The target is a DUF2199 domain-containing protein from Paludibaculum fermentans, and the sequence used here may be just one domain of it.

Target sequence: MSFAADSPDMYANMSESDRETRAVIGSDQCIIDGKWFFLRGCLEIPLIGSREVFLWGLWAILHETDFDEISESWEEVGRQQLHGPFKGRLANSLSACYEDCLNLKLRIVLRPVGERPLFVLEETEHPLSLAQATGISEQAAVELAVKLLHCPY

The starting design is a 71-residue minibinder: SEEELSDEEIEELVEEAAKLIKSGNPGSYFKAFRIIFRATGLSAREIQQILQEGFRSERAFRRILRRVFRR

Here is the predicted structure of the unmutated complex.
Amino acid sequence: MSFAADSPDMYANMSESDRETRAVIGSDQCIIDGKWFFLRGCLEIPLIGSREVFLWGLWAILHETDFDEISESWEEVGRQQLHGPFKGRLANSLSACYEDCLNLKLRIVLRPVGERPLFVLEETEHPLSLAQATGISEQAAVELAVKLLHCPY
Amino acid sequence: SEEELSDEEIEELVEEAAKLIKSGNPGSYFKAFRIIFRATGLSAREIQQILQEGFRSERAFRRILRRVFRR
């Protein structure tokens, strides 16, 4: 089960004209106004009693130097050996399912070429952080999937 | 956007951007975008069109960059 955001919220909230003049976006990278830098990654929620996860394909905002280091190595074999630390903040809200997700602190963990980075939330009392740390039931994952199907657009 | 670039500065930017486009990875693409954006203030759409031309012809790319950096 999965959900994917096509862009950071900052990009999605721009008019078409502003996107064309102020932003550049690819499958996995986005820059807005030459000063906000975003990467796409996976926020995985363990399913209790299973090897499977509920997968959130989301975006994180990060510092320019980390953006460059990760993006320049995007296709390099062995890139997962770059240790950072690579820190960022969640750049999507998930308000259909979780409140106040925007700007949650996270680590960006590189995986071998062909796999998007993992987003590991800082451990806090936030429900999404708790869900990642402890997992959710398969029943709860089904309920999330149903909510996401009923969200228009 | 207010400052003139010297001919030497223009050639340095052109060479850097051309090397980045030749490498072909996503990071190099976005770095080339920023070089052009910061030097010219062109819209993102205009810069993307210039970068697309760079994938087709390095010679044309260098020529276009020299023109836009002089403005």

The site centers on a patch of the target's strands that includes A23, V24, I31 and F37. To one side lie E20 and T21, and to the other an acidic helix bearing E64, D68 and E72, followed by a loop with W74. The binder approaches with its second and third helices. All structures and binding effects described here are computed, not observed. Each variant is compared with its parent, the best design up to that point.

G27T and F37Y, made together, are predicted to impair binding severely. In the parent, G27 makes a backbone hydrogen bond with the target's S71, and F37 rests against target D33 and G34. The variant cannot be placed with confidence. Such a close backbone approach may leave no room for threonine, but the two replacements cannot be separated here.

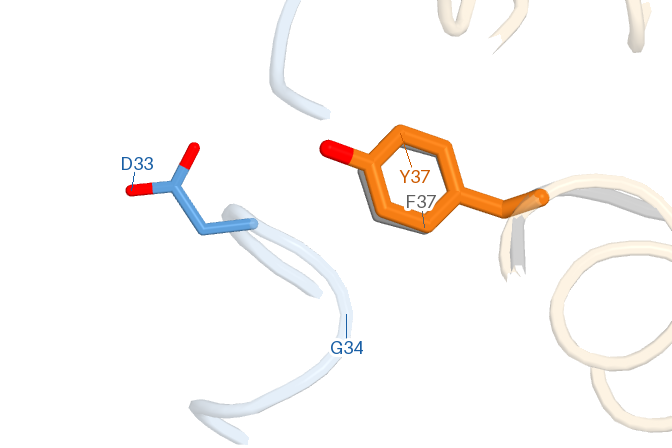
F37Y laid onto the parent's pose near target D33 and G34, with the old side chain gray, the new one orange and target residues blue. Dashes in these pictures mark polar contacts in a single prediction; only those that persist from model to model count as bonds in the text.

F37T alone is predicted to weaken binding. Its pose is uncertain, but a short, branched threonine probably cannot cover target D33 and G34 as the flat ring does.

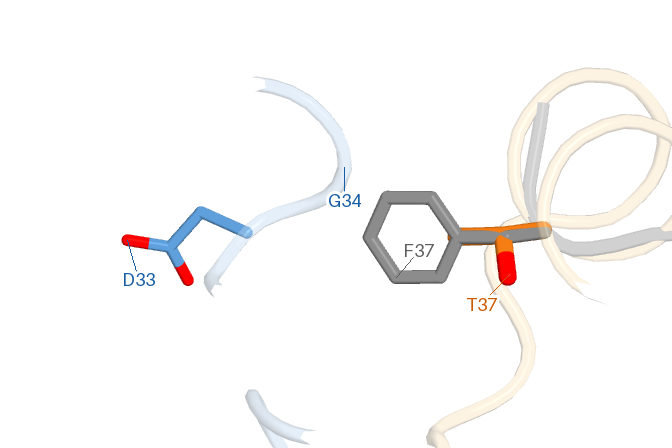
F37T laid onto the parent's pose, with target D33 and G34.

N25M is less likely to bind, by the model. The asparagine sits in the loop before the binder's second helix and leans on target E72. Methionine yields no reliable arrangement, and may suit this acidic edge less well than a small polar group.

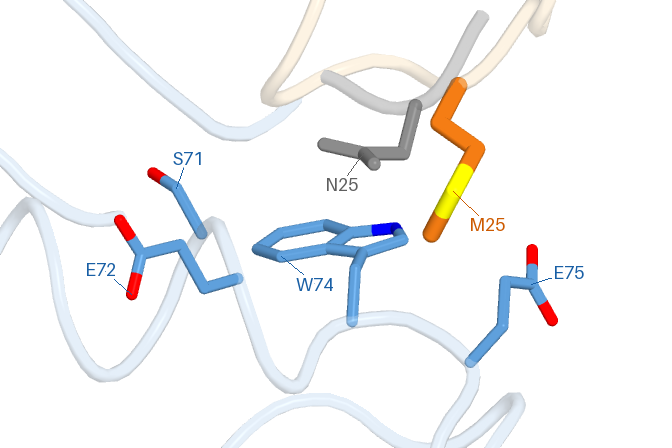
N25M with target S71, E72, W74 and E75.

With R45K, in the third helix, predicted affinity increases. Arginine forms both a backbone hydrogen bond and a salt bridge with target E20. Lysine keeps the hydrogen bond and lies against E20 without the bridge. That ion pair therefore seems dispensable, though the contacts do not explain the gain. This variant becomes the parent.

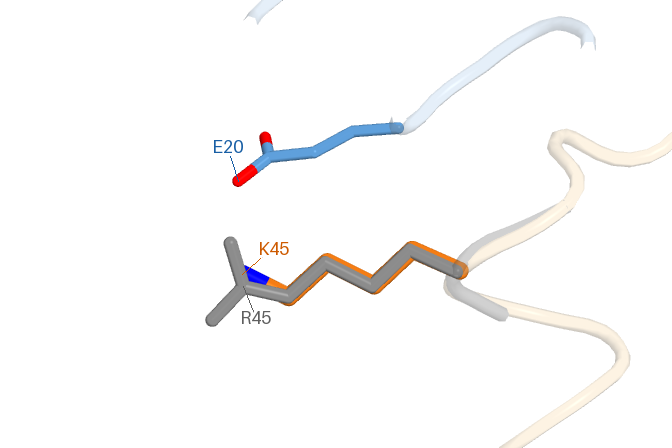
R45K beside target E20.

N25F is strongly disfavored by the calculation. In this parent, N25 only grazes target S71, E72 and E75, and the phenylalanine variant has no dependable pose. Together with the methionine result, this suggests that a larger hydrophobic side chain fits poorly on this polar rim.

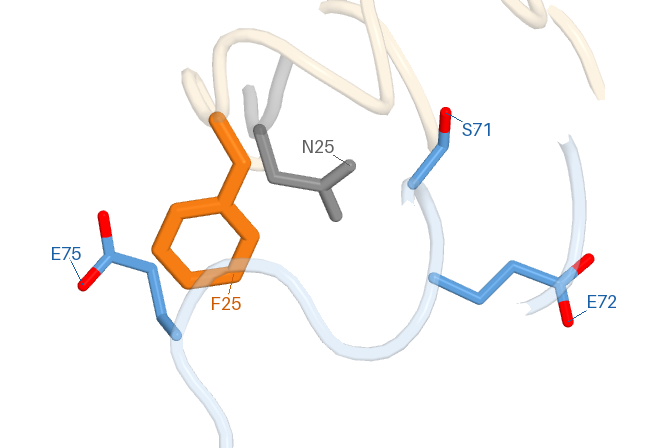
N25F with target S71, E72 and E75.

Predicted affinity decreases sharply with S43Q. The serine lies in the loop leading into the binder's third helix, against target T21. No trustworthy pose emerges for glutamine, whose extra length might disturb the backbone pairing that neighboring A44 and K45 make with the target.

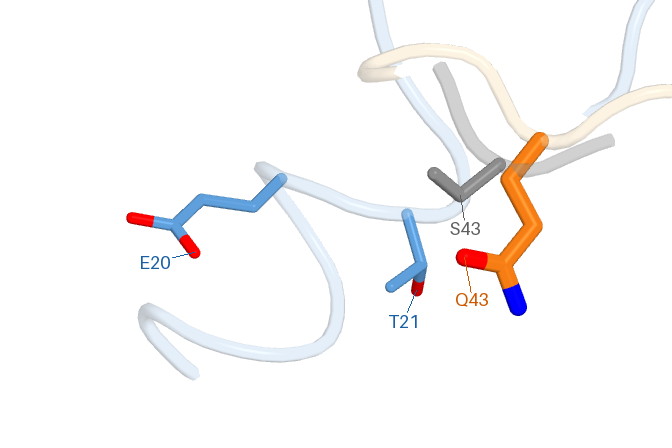
S43Q with target E20 and T21.

The pair G27S and K31R is predicted to weaken binding greatly. The parent has G27 hydrogen-bonded to the backbone of target S71 and K31 in a salt bridge with target E72, while the variant's placement is unresolved. Arginine preserves the charge, so suspicion falls on losing glycine again, although neither replacement is isolated.

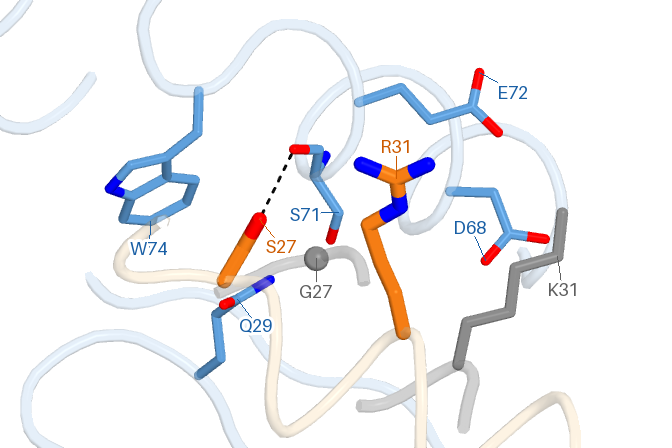
G27S and K31R with target Q29, D68, S71, E72 and W74.

R34S is far less likely to bind, by the model. The arginine, in the second helix, lies against target F37 and forms salt bridges with target E64 and D68. Serine has neither the reach nor the charge for this, which plausibly explains why the model finds no convincing complex.

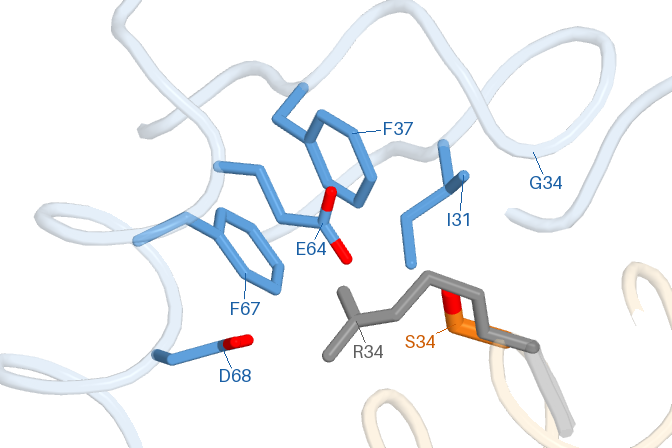
R34S with target I31, G34, F37, E64, F67 and D68.

K31R combined with S43N is predicted to improve binding. R31 keeps the salt bridge to target E72 and also presses against that residue and S71, whereas N43 only brushes target T21, which the serine met more fully. Elsewhere, binder N25, F30 and R34 gain contact with target W74, C30 and I31, respectively. Binder P26 and F37 lose touch with target E75 and D33, and R38 loses its hydrogen bond to the target's G34 backbone.

Neither replacement can take sole credit, and both are carried forward. Since R31 is acceptable here, G27S looks the likelier cause of the earlier pair's loss.

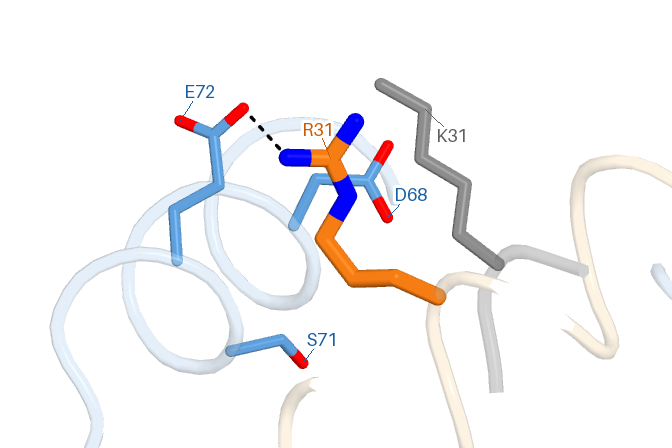
K31R with target D68, S71 and E72.

F37W is predicted to impair binding. The parent's phenylalanine now touches only target G34, and tryptophan extends this to D33. Broader contact brings no benefit, perhaps because the bulky indole fits awkwardly against the loop.

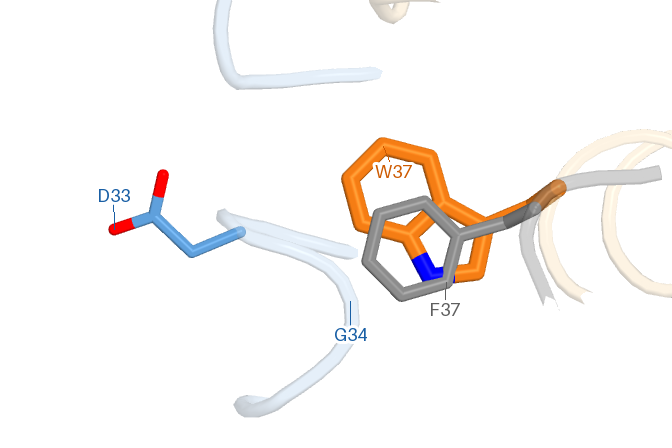
F37W with target D33 and G34.

A44N brings a large decrease in predicted affinity. At the start of the third helix, alanine makes a backbone hydrogen bond with target T21 and nestles against R22 and A23. Asparagine hydrogen-bonds to the backbone of those two residues, but the T21 bond disappears. So do the backbone bond from binder K45 to target E20 and the contact of binder F30 with target C30. The larger side chain seems to pry apart a pairing worth more than its new bonds.

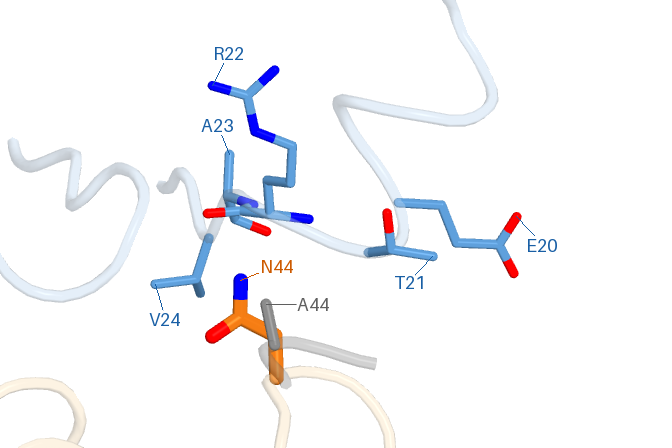
A44N with target E20, T21, R22, A23 and V24.

F33Y is predicted to strengthen binding. Phenylalanine at this second-helix position touches target V24, and tyrosine reaches both V24 and I31. The gain may come from covering more of the hydrophobic patch, as no hydrogen bond to the target appears for the hydroxyl. Y33 joins the parent.

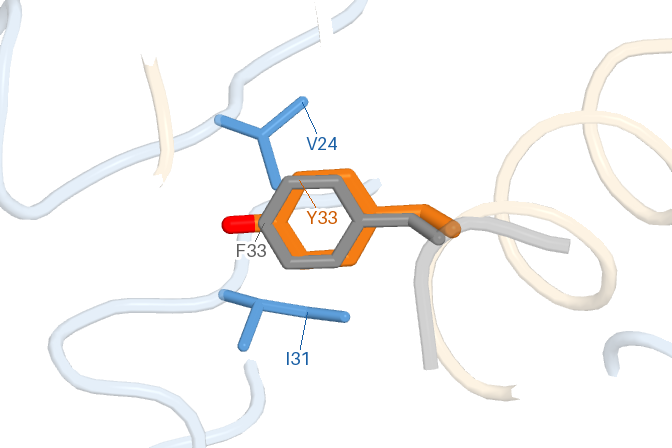
F33Y with target V24 and I31.

A44G is heavily disfavored by the calculation. The backbone hydrogen bond with target T21 survives, but the contacts with target R22 and A23 go with the methyl group. Glycine may also loosen the helix. With asparagine apparently too large and glycine too small, alanine looks closely matched to the space.

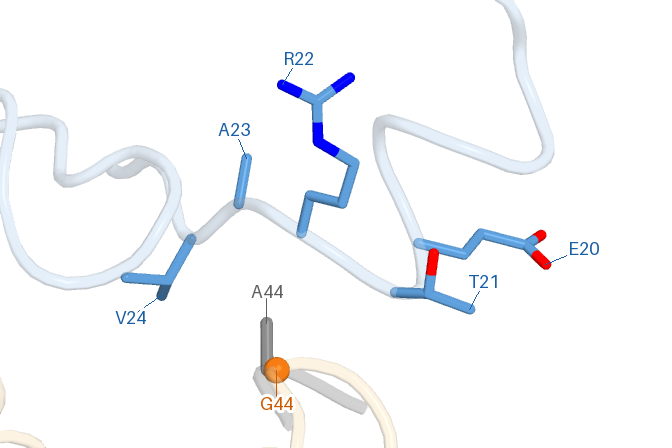
A44G with target E20, T21, R22, A23 and V24.

F55K leaves predicted affinity essentially unchanged. Neither side chain at this third-helix position makes lasting contact with the target, which probably explains why so drastic a change in chemistry matters so little. The parent keeps F55.

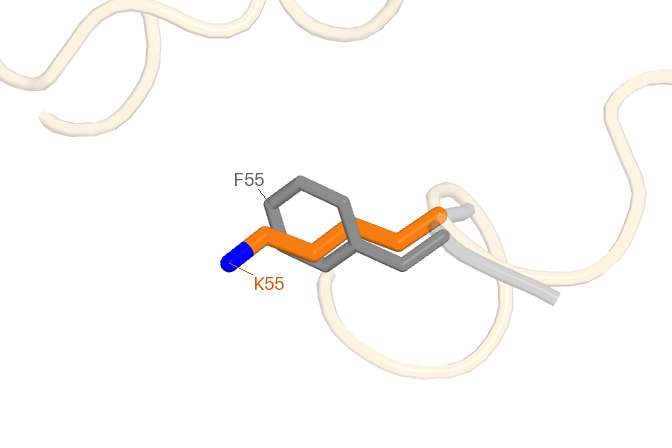
F55K, with no target residue close enough to draw.

Y33T is predicted to weaken binding. Threonine still meets target V24 but loses I31, and a salt bridge between binder R31 and target E72, absent from the current parent, returns without making up the difference. As with phenylalanine, falling short of I31 appears to carry a cost.

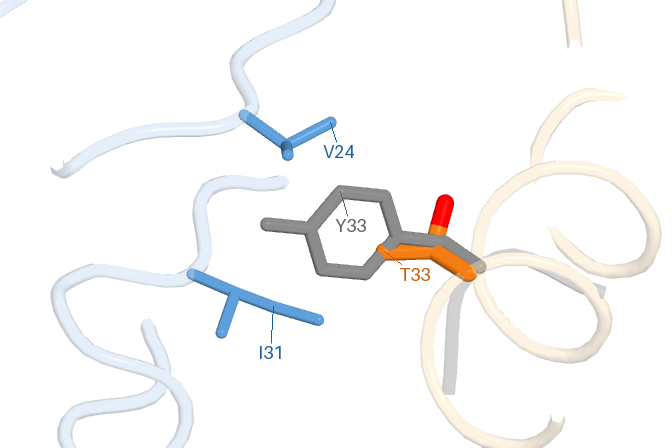
Y33T with target V24 and I31.

F37Y on its own is about as likely to bind as the parent, by the model. Both rings rest on target G34, and the hydroxyl adds no contact, so F37 stays. This points to G27T as the trouble in the earlier pairing with F37Y, though the parent has changed since then.

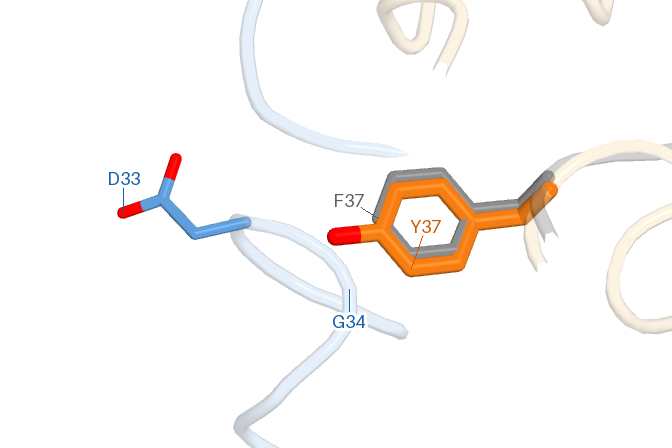
F37Y with target D33 and G34.

F37K is predicted to impair binding markedly. The binder adopts a different pose, in which lysine leaves target G34 to lie against D68 and E72, forming a salt bridge with D68. Losing the ring and adding a charge attracted to the acidic helix may together pull the interface out of register.

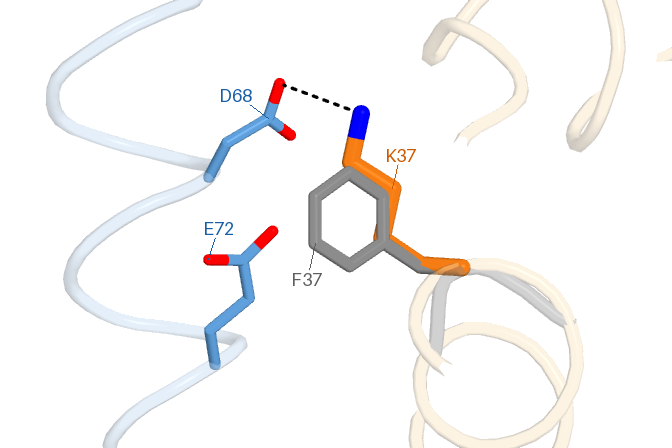
F37K with target D68 and E72, the old binder laid onto the new pose.

The best design overall carries K31R, F33Y, S43N and R45K. It is predicted to bind much better than the starting design, and its interface is modelled with confidence.

Final sequence: SEEELSDEEIEELVEEAAKLIKSGNPGSYFRAYRIIFRATGLNAKEIQQILQEGFRSERAFRRILRRVFRR

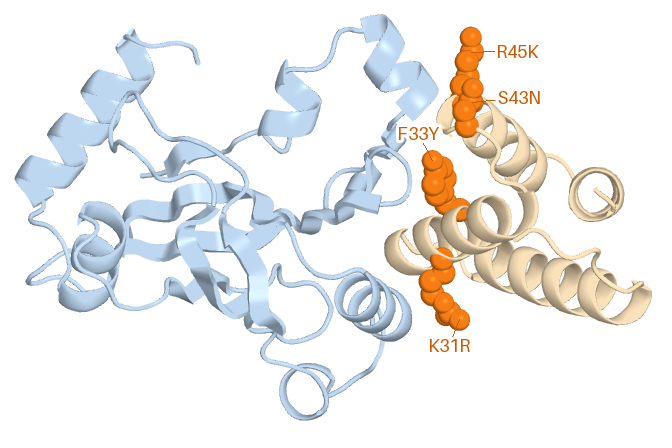
The whole final complex, with the target pale blue, the binder pale orange and side chains that differ from the start as orange spheres.

Against this target, the predictions favor aromatic cover for the hydrophobic patch and positive charge for the acidic helix. Binder F30, never varied, spreads over target V24, I31, F67 and their neighbors, while tyrosine at 33 does best of the residues tried, spanning V24 and I31. Position 37 suits phenylalanine or tyrosine against target G34, with threonine, tryptophan and lysine all disfavored. Arginine at 34 appears central, pairing with target E64 and D68 alongside the untested R38. Arginine at 31, against target S71 and E72, is favored in combination with asparagine at 43.

Where the backbones meet, the calculations prefer a close fit: alanine at 44 against target T21 to A23, lysine at 45 with its backbone bond to target E20, and probably glycine at 27. They disfavor large hydrophobic residues at 25, glutamine at 43, and new hydrogen bonds or salt bridges that come at the expense of the existing backbone pairing or pose.